# Mutating a minibinder against bacterial phosphoglycolate phosphatase

The target is a bacterial phosphoglycolate phosphatase.

Target sequence: MQQIAVEKVALVVFDWDGTVMDSVGRIVSSLRAAAGIAKLKVPTEHAAKQIIGLSLDPAFDILFPGITEAQRALMFQHYRDHYMLHDTTPTPLFSGVEQVLSQLKDSNIKLAVATGKQRRGLNRMFDETGLAKYFDTSRCADEAQSKPHPDMLQQILHQLDVPAQQAIMVGDTSHDMKMAQAIAMPRVGVTHGVHGREVLSQFEPKAIIDSLPELMDHIY

Starting minibinder sequence: NDDFVFLGGDIEEYDEEIAKHFARWMDRKLEELLKKFGDPRLKELQEKWEKLYKEYKKTGDLKEFIEKQAELAEKLEKLEKELEEENQ

Predicted starting complex, target first:
């Protein structure tokens, strides 16, 4: 009787916003700032939190009853500008992130980031969090074709000499799942970010987890 | 079914999806109103809209595109009200 070799995970690739970094406070802050600029009624922090994860139109319908299309467009423009350029609200790490990164590194598993952030933005987050020491490489929006195109992952795999089947993409959006799926890379969805189980499950993930420490159940 | 513009996350990745989101509203609204009323003022707004979208495809300037789409949307919604009153 032959023993069946168990395929070992050699690489974990993380998204950043909504996966590693809890952006909820900044989303809420930027929504409230944008509403003020657009001269709409500024929502409470509680109301703003309740719509995170919804599509744009349902979210704005809930927050701003009677909102017109012109107001939606301006509200979104001000939200995006504020979030990207002006908001200084802290974006803490999700609970257990550094412990998970440390455990993976101690197991000689390579670590990478594939993010929609610009390189300048990710470097700033590395400086602020001190997490750069855990990652062997990263790819940012200005360095590859955008998600869900698999280019970011392909570049990472080539650089680290790891086949797609020995890697896991960890992310919170359909774009993360689609990107990994395009090259048959195993993927794990997290529910604490933008998309929930219903959306994430459509992409045949290896697992869907509610916190990053749970990832360890799917590595070994 | 492909509405994927969500609040939060990596919003920099979504420029094309964002543009399609606002464009889809304009296309559907103009089509609806032109079928219902057929008014020349709607055709003028449609022409301005098509020109704006072509310019966006050349420049990739999402901020300018959204700002000008909002201006056209406001005019379109105002005209819709006027047309509904005229056709009571």
């Amino acid at each position: 009787m032959q023993q069946i070799a168990v395929e070992k995970v050699a690489l974990v690739v993380f998204d950043w916003d909504g996966t590693v970094m809890d952006s909820v406070g900044r989303i809420v802050s930027s929504l409230r700032a944008a509403a003020g600029i657009a001269k709409l009624k500024v929502p409470t922090e509680h109301a703003a939190k309740q719509i995170i994860g919804l599509s744009l139109d349902p979210a704005f319908d809930i927050l701003f009853p009677g909102i017109t299309e012109a107001q939606r467009a301006l509200m979104f423009q001000h939200y995006r500008d504020h979030y990207m350029l002006h908001d200084t609200t802290p974006t803490p790490l999700f609970s257990g992130v550094e412990q998970v990164l440390s455990q993976l590194k101690d197991s000689n598993i390579k670590l990478a980031v594939a993010t929609g952030k610009q390189r300048r933005g990710l470097n700033r987050m590395f400086d602020e969090t001190g997490l750069a020491k855990y990652f062997d490489t990263s790819r940012c929006a200005d360095e590859a074709q955008s998600k869900p195109h698999p280019d970011m992952l392909q570049q990472i795999l080539h650089q680290l000499d790891v086949p797609a089947q020995q890697a896991i993409m960890v992310g919170d959006t359909s774009h993360d799942m689609k990107m990994a799926q395009a090259i048959a890379m195993p993927r794990v969805g997290v529910t604490h970010g933008v998309h929930g189980r219903e959306v994430l499950s459509q992409f045949e993930p290896k697992a869907i987890i509610d916190s990053l420490p749970e990832l360890m159940d799917h590595i070994y | 079914n492909d509405d994927f513009v969500f609040l939060g996350g990596d919003i920099e990745e979504y420029d094309e999806e964002i543009a399609k989101h606002f464009a889809r509203w304009m296309d559907r609204k103009l089509e609806e109103l032109l079928k219902k009323f057929g008014d020349p003022r709607l055709k003028e707004l449609q022409e301005k809209w098509e020109k704006l979208y072509k310019e966006y495809k050349k420049t990739g300037d999402l901020k300018e595109f959204i700002e000008k789409q909002a201006e056209l949307a406001e005019k379109l919604e105002k005209l819709e009200k006027e047309l509904e009153e005229e056709n009571q």

All structures and mutational effects described here come from computation, and none was measured in an experiment.

## Design 1: F22L

F22L makes predicted binding much weaker than that of the parent, the starting sequence. From the binder's first helix, F22 lies against target L56, A73 and F76, whereas the leucine variant cannot be placed reliably on the target. Leucine is hydrophobic too, so this patch probably needs the size or flat face of the ring.

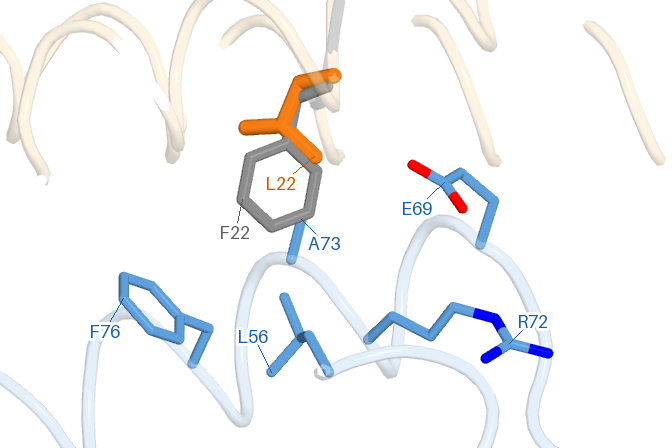
F22L overlaid on the parent's pose near target L56, A73 and F76, with the old side chain gray, the new one orange and target residues blue. Here and below, any dashes link polar atoms that lie close in one sampled model; some don't hold up in repeat predictions, and the text doesn't count them.

## Design 2: E67I + A70L + E77F

With E67I + A70L + E77F, predicted binding is far weaker. In the parent's third helix, E67 rests on target Q77, A70 fits against target A70 and L74, and E77 hydrogen-bonds to the backbone of target E69. The mutant has no dependable bound structure. Crowding at the alanine site or loss of the hydrogen bond could be responsible, but the mutations cannot be judged separately here.

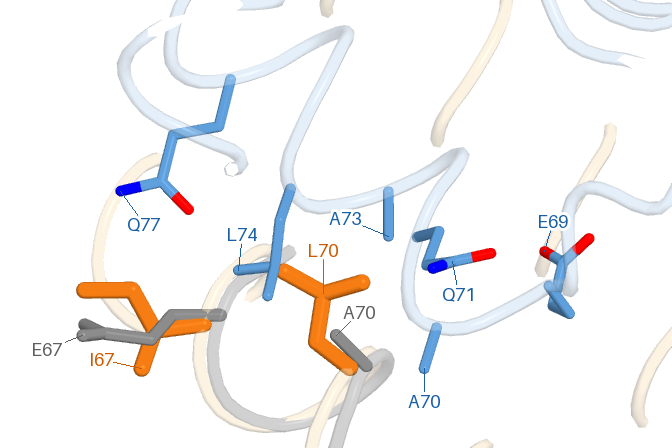
A70L and E67I overlaid on the parent's pose beside target A70, L74 and Q77.

## Design 3: I18V

I18V gives weaker predicted binding. Valine, shorter by one carbon, still touches target F76 from the first helix, but the binder's N-terminal loop rearranges. Its F6 gains target L31, I51 and L56 and leaves H195, while binder V5 and L7 lose their packing on target L56 and L31, respectively. The longer isoleucine may help support the loop's original fit.

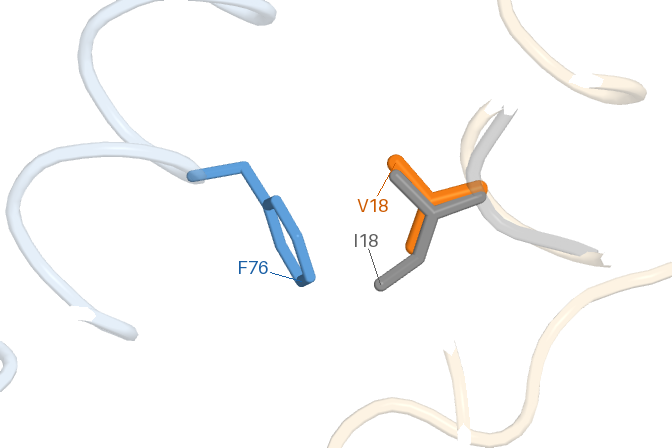
I18V beside target F76, with the parent overlaid on the new pose.

## Design 4: F6M + E13N + F22Y

Predicted binding is much weaker for F6M + E13N + F22Y. In the parent's loop, F6 contacts target L54, S55, V194 and H195, and E13 contacts target G116 and K147. The mutations remove a ring and a charge from this loop and add a hydroxyl to binder F22, on its nonpolar patch. No convincing complex results, and any of these changes could be the cause.

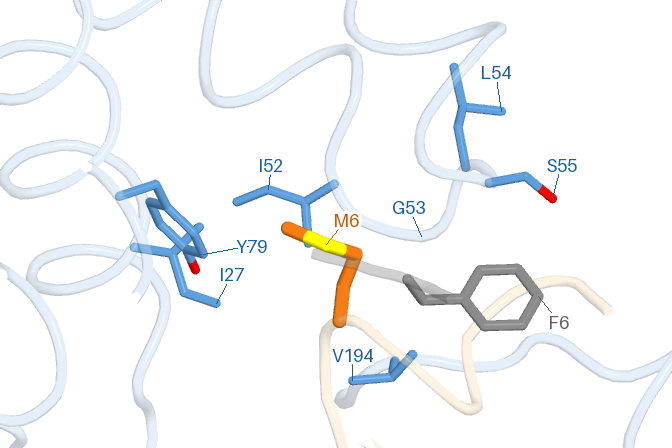
F6M overlaid on the parent's pose near target L54, S55 and V194.

## Design 5: E77A

E77A alone leaves predicted binding far weaker. Alanine cannot make the hydrogen bond from binder E77 to the backbone of target E69, and the binder no longer has a well-defined placement. The glutamate plausibly secures the third helix by accepting a bond from an exposed backbone amide. Its loss may also have contributed in design 2.

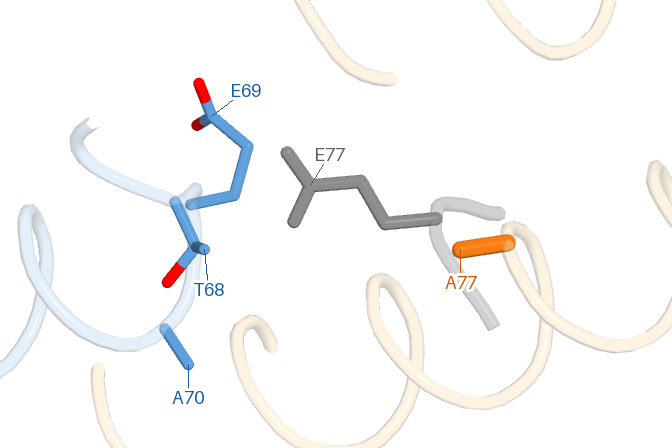
E77A beside target T68, E69 and A70.

## Design 6: Y14Q

Y14Q yields stronger predicted binding. The tyrosine, at the end of the binder's loop, leans on target H175, while glutamine has no persistent partner. New packing appears elsewhere, with binder I11 on target F76, binder L62 on target R80 and binder I66 on target Q77. Removing the ring may let the binder settle more closely against the target helix bearing these residues. This design becomes the parent.

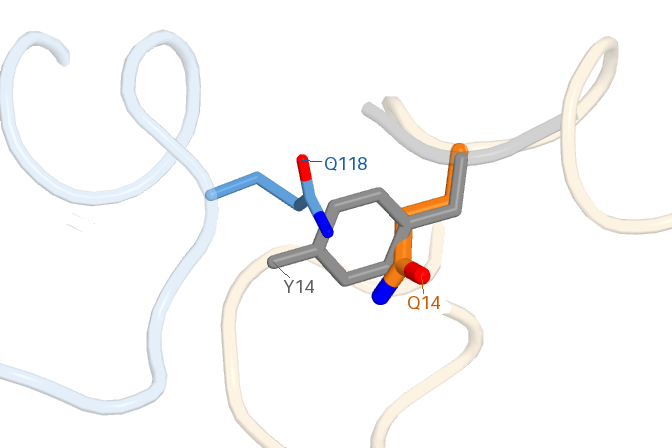
Y14Q near target Q118, with the parent overlaid on the new pose.

## Design 7: K63E

For K63E, predicted binding is much weaker. From the third helix, binder K63 lies against target Q77 and forms a salt bridge with target D81. Glutamate puts a negative charge beside that aspartate, and the binder shifts position. Turning attraction into repulsion is the likely explanation, and the parent keeps its lysine.

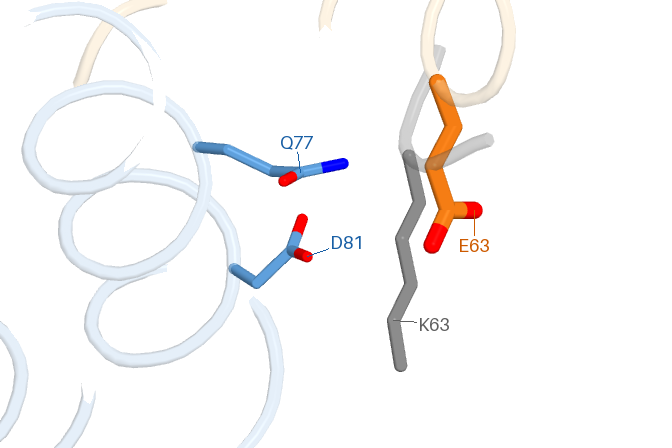
K63E beside target Q77 and D81.

## Design 8: D10A

D10A results in weaker predicted binding. In the parent's loop, D10 only grazes target K117. Alanine makes no lasting contact, and binder F6 loses its packing on target S55. Such sparse contacts explain little, although the aspartate may shape the loop or benefit from the nearby positive charge.

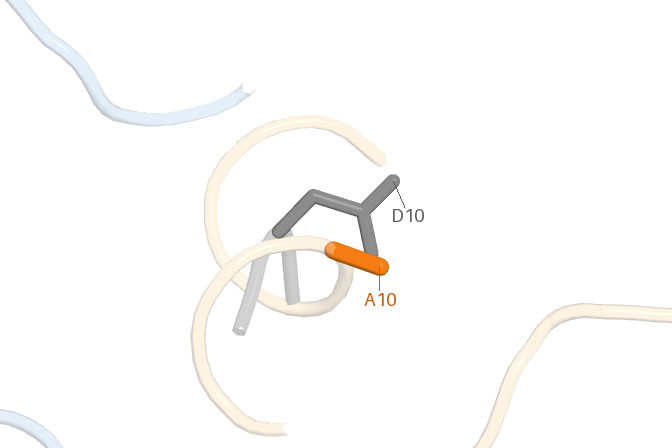
D10A with the parent overlaid on the new pose and no target residue close enough to be drawn.

## Design 9: L7Q

Predicted binding is stronger with L7Q. Binder L7 occupies a hydrophobic pocket lined by target L31, F60, F76 and Y79, whereas glutamine merely brushes target I27 and Y83. The loop reorganizes so that binder F6 enters the pocket, F4 reaches target F76 and V5 meets target G53. Binder G8 loses its backbone hydrogen bond to target Y79, and binder I11 leaves target F76.

The gain probably comes from this new arrangement, in which a large ring fills the space the leucine vacates, more than from any contact of the glutamine. L7Q joins Y14Q in the parent.

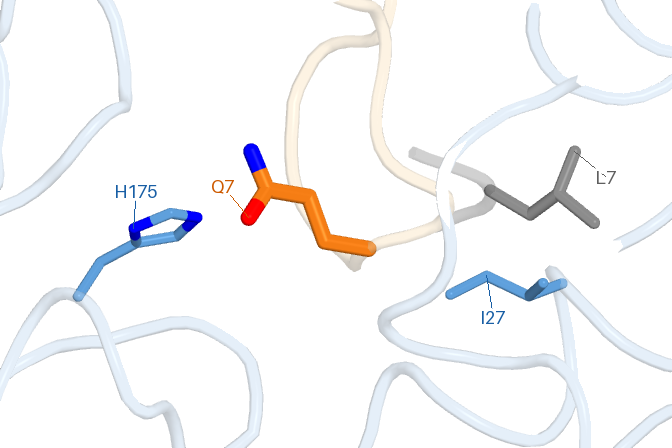
L7Q near target I27 and H175, with the parent overlaid on the new pose.

## Design 10: F6I

F6I makes predicted binding far weaker. Binder F6 is now surrounded by target L31, I51, S55, L56, A59, F60, F76 and Y79, and its backbone hydrogen-bonds to target G53 and L54. Isoleucine retains only the packing on L56 and the bond to L54. Binder G9, H21 and F22 also lose contacts. From this position, the smaller, branched side chain apparently cannot fill the pocket.

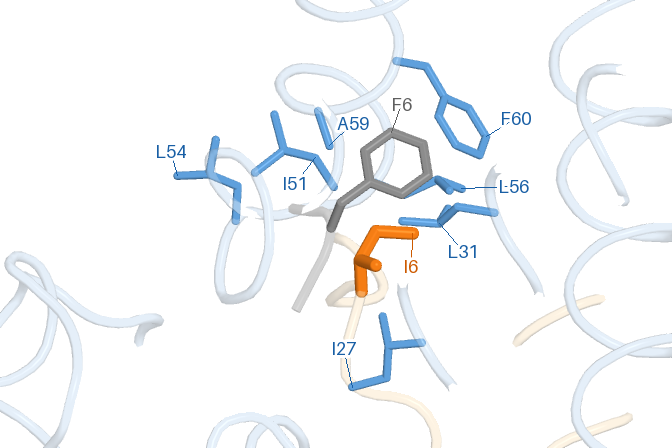
F6I among target L31, I51, L54, L56, A59 and F60.

## Design 11: G9K

Much weaker predicted binding follows from G9K. The backbone of binder G9 hydrogen-bonds to target Y83, while the lysine variant lacks that bond and touches target G116 instead. Glycine permits tight packing and backbone angles that other residues disfavor, and the loop may depend on either property here.

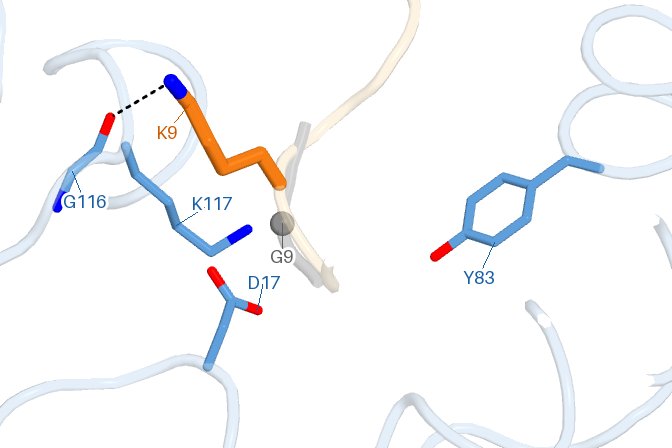
G9K near target D17, Y83, G116 and K117.

## Design 12: E12Q

With E12Q, predicted binding is far weaker. Binder E12 rests on target M84 from the loop, and the glutamine variant has no reliable bound position. That packing does not explain the loss, since the side chains are nearly the same size. The negative charge may matter, given the nearby target R80 and K117.

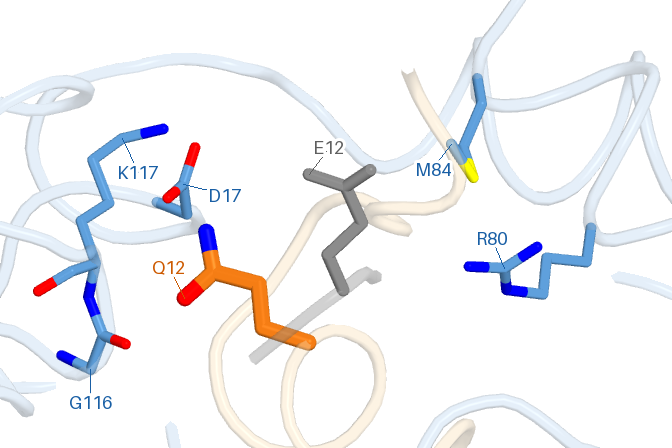
E12Q overlaid on the parent's pose near target R80, M84 and K117.

## Design 13: E13Y + F22R + K63M

E13Y + F22R + K63M gives much weaker predicted binding. In the parent, E13 contacts target K117 and Q118 and hydrogen-bonds to the latter's backbone, which a bulky tyrosine may be unable to do. F22R brings a charge to the nonpolar patch of target L56, A73 and F76, and K63M removes the salt bridge to target D81. No credible complex is obtained, and the share of each mutation is unknown.

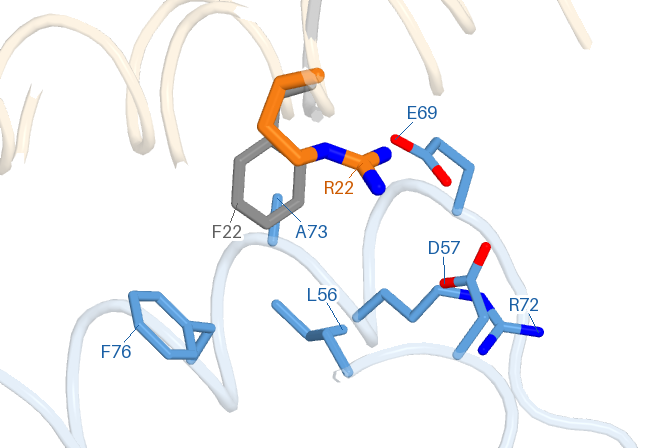
F22R overlaid on the parent's pose near target L56, A73 and F76.

## Design 14: D15E

Predicted binding is weaker for D15E. Both acids form a salt bridge with target R80 from the start of the binder's first helix, so the contacts do not account for the difference. The shorter aspartate may hold the pair in better geometry or stabilize the helix end more effectively.

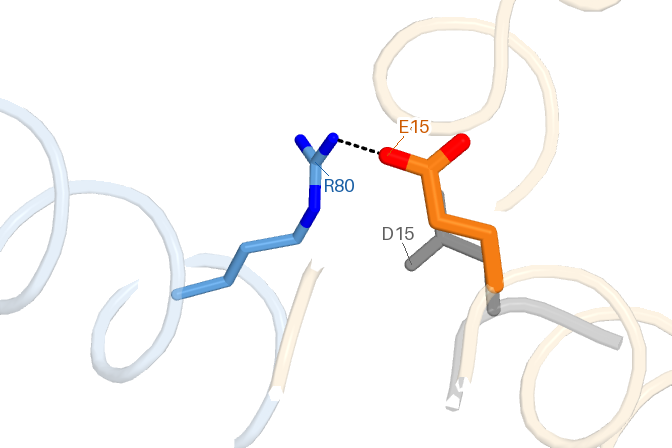
D15E beside target R80.

## Design 15: V5Q + K63N + Q69N

V5Q + K63N + Q69N leads to weaker predicted binding. Binder position 5 moves its contact from target G53 to L54. Binder N63 hydrogen-bonds to target Q77, R80 and D81 but cannot form a salt bridge. The shorter binder N69 loses the hydrogen bond to target E69 and only skims target A73.

Binder A73 and E77 gain packing on target A70 and E69, respectively. The new contacts seem not to repay the lost polar pairings, though no single mutation can be blamed.

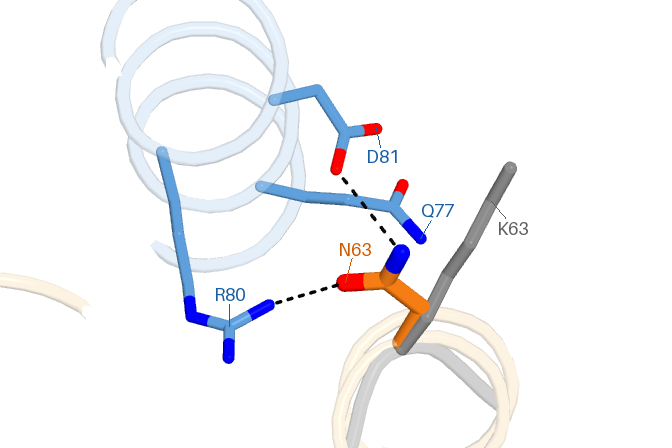
K63N beside target Q77, R80 and D81, with the parent overlaid on the new pose.

## Design 16: Q7I + I11L + K58R

Q7I + I11L + K58R gives stronger predicted binding. Where glutamine hardly met the target, binder I7 nestles among target L31, I51, I52, A59 and F60 and forms backbone hydrogen bonds with target G53 and L54. Binder L11 keeps the isoleucine's contacts with target Y79, R80, Y83 and M84 and adds F76. Neither lysine nor arginine at position 58, in the binder's second helix, has a steady target contact.

The binder shifts as its F6 yields the pocket to I7. Binder V5 regains packing and a backbone hydrogen bond with target L56, and binder F4 moves from target F76 to H175. The loop's new fit is a plausible source of the gain, but no mutation is tested alone. All three pass into the parent.

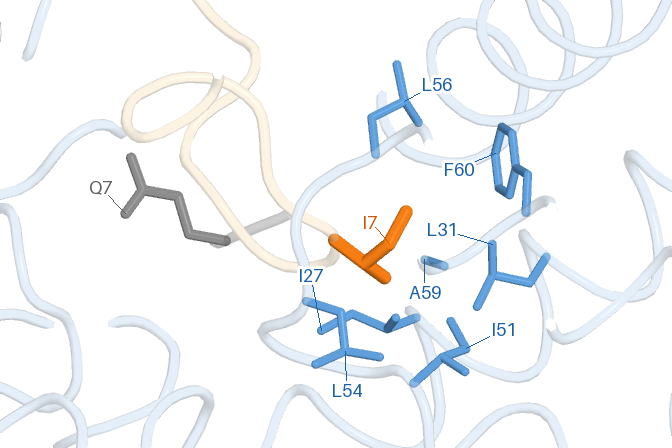
Q7I among target L31, I51, L54, A59 and F60, with the parent overlaid on the new pose.

## Design 17: F4Y + V5A + L11D

Predicted binding is far weaker with F4Y + V5A + L11D. F4Y adds a hydroxyl to a ring that lies on target P148 and H175, and V5A trims a side chain touching target L56 and F76. L11D places a short acid where leucine covers target F76, Y79, R80, Y83 and M84. The bound arrangement becomes uncertain. The acid is chemically the most suspect change, but its effect is not isolated.

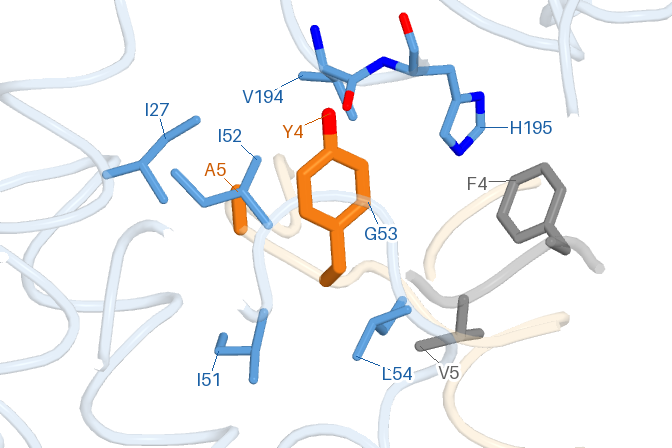
F4Y and V5A overlaid on the parent's pose near target G53, L54, V194 and H195.

## What the target wants from a binder

Design 16 is the best overall. It differs from the start by L7I + I11L + Y14Q + K58R, with much stronger predicted binding and a confidently modelled interface.

Final sequence: NDDFVFIGGDLEEQDEEIAKHFARWMDRKLEELLKKFGDPRLKELQEKWEKLYKEYKRTGDLKEFIEKQAELAEKLEKLEKELEEENQ

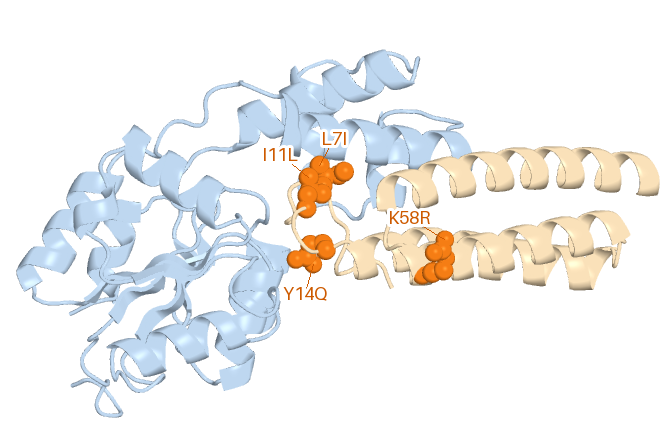
The whole final complex, with the target pale blue, the binder pale orange and side chains that differ from the start shown as orange spheres.

The predictions favor a binder loop that fills the hydrophobic pocket around target L31, I51, A59 and F60 while pairing its backbone with target G53 and L54. Binder I7 does this in the final design, and F6 does it when position 7 is glutamine, so a mutation must be judged within the loop's current arrangement. Binder F4, V5, F6 and L11 supply the surrounding nonpolar contacts. The loop also fares better with glycine at position 9, acids at 10 and 12, and glutamine in place of tyrosine at 14.

On the binder's helices, the predictions favor isoleucine at 18 and phenylalanine at 22 against target F76. They also favor polar anchors: binder D15 with target R80, binder K63 with target D81, and binder E77 with the backbone of target E69.

The changes to avoid are shrinking the pocket residue or the hydrophobic side chains on target F76, placing an acid opposite target D81, and removing the charge of binder E12 or the side chain of binder E77. Even substitutions as conservative as I18V and D15E weaken predicted binding.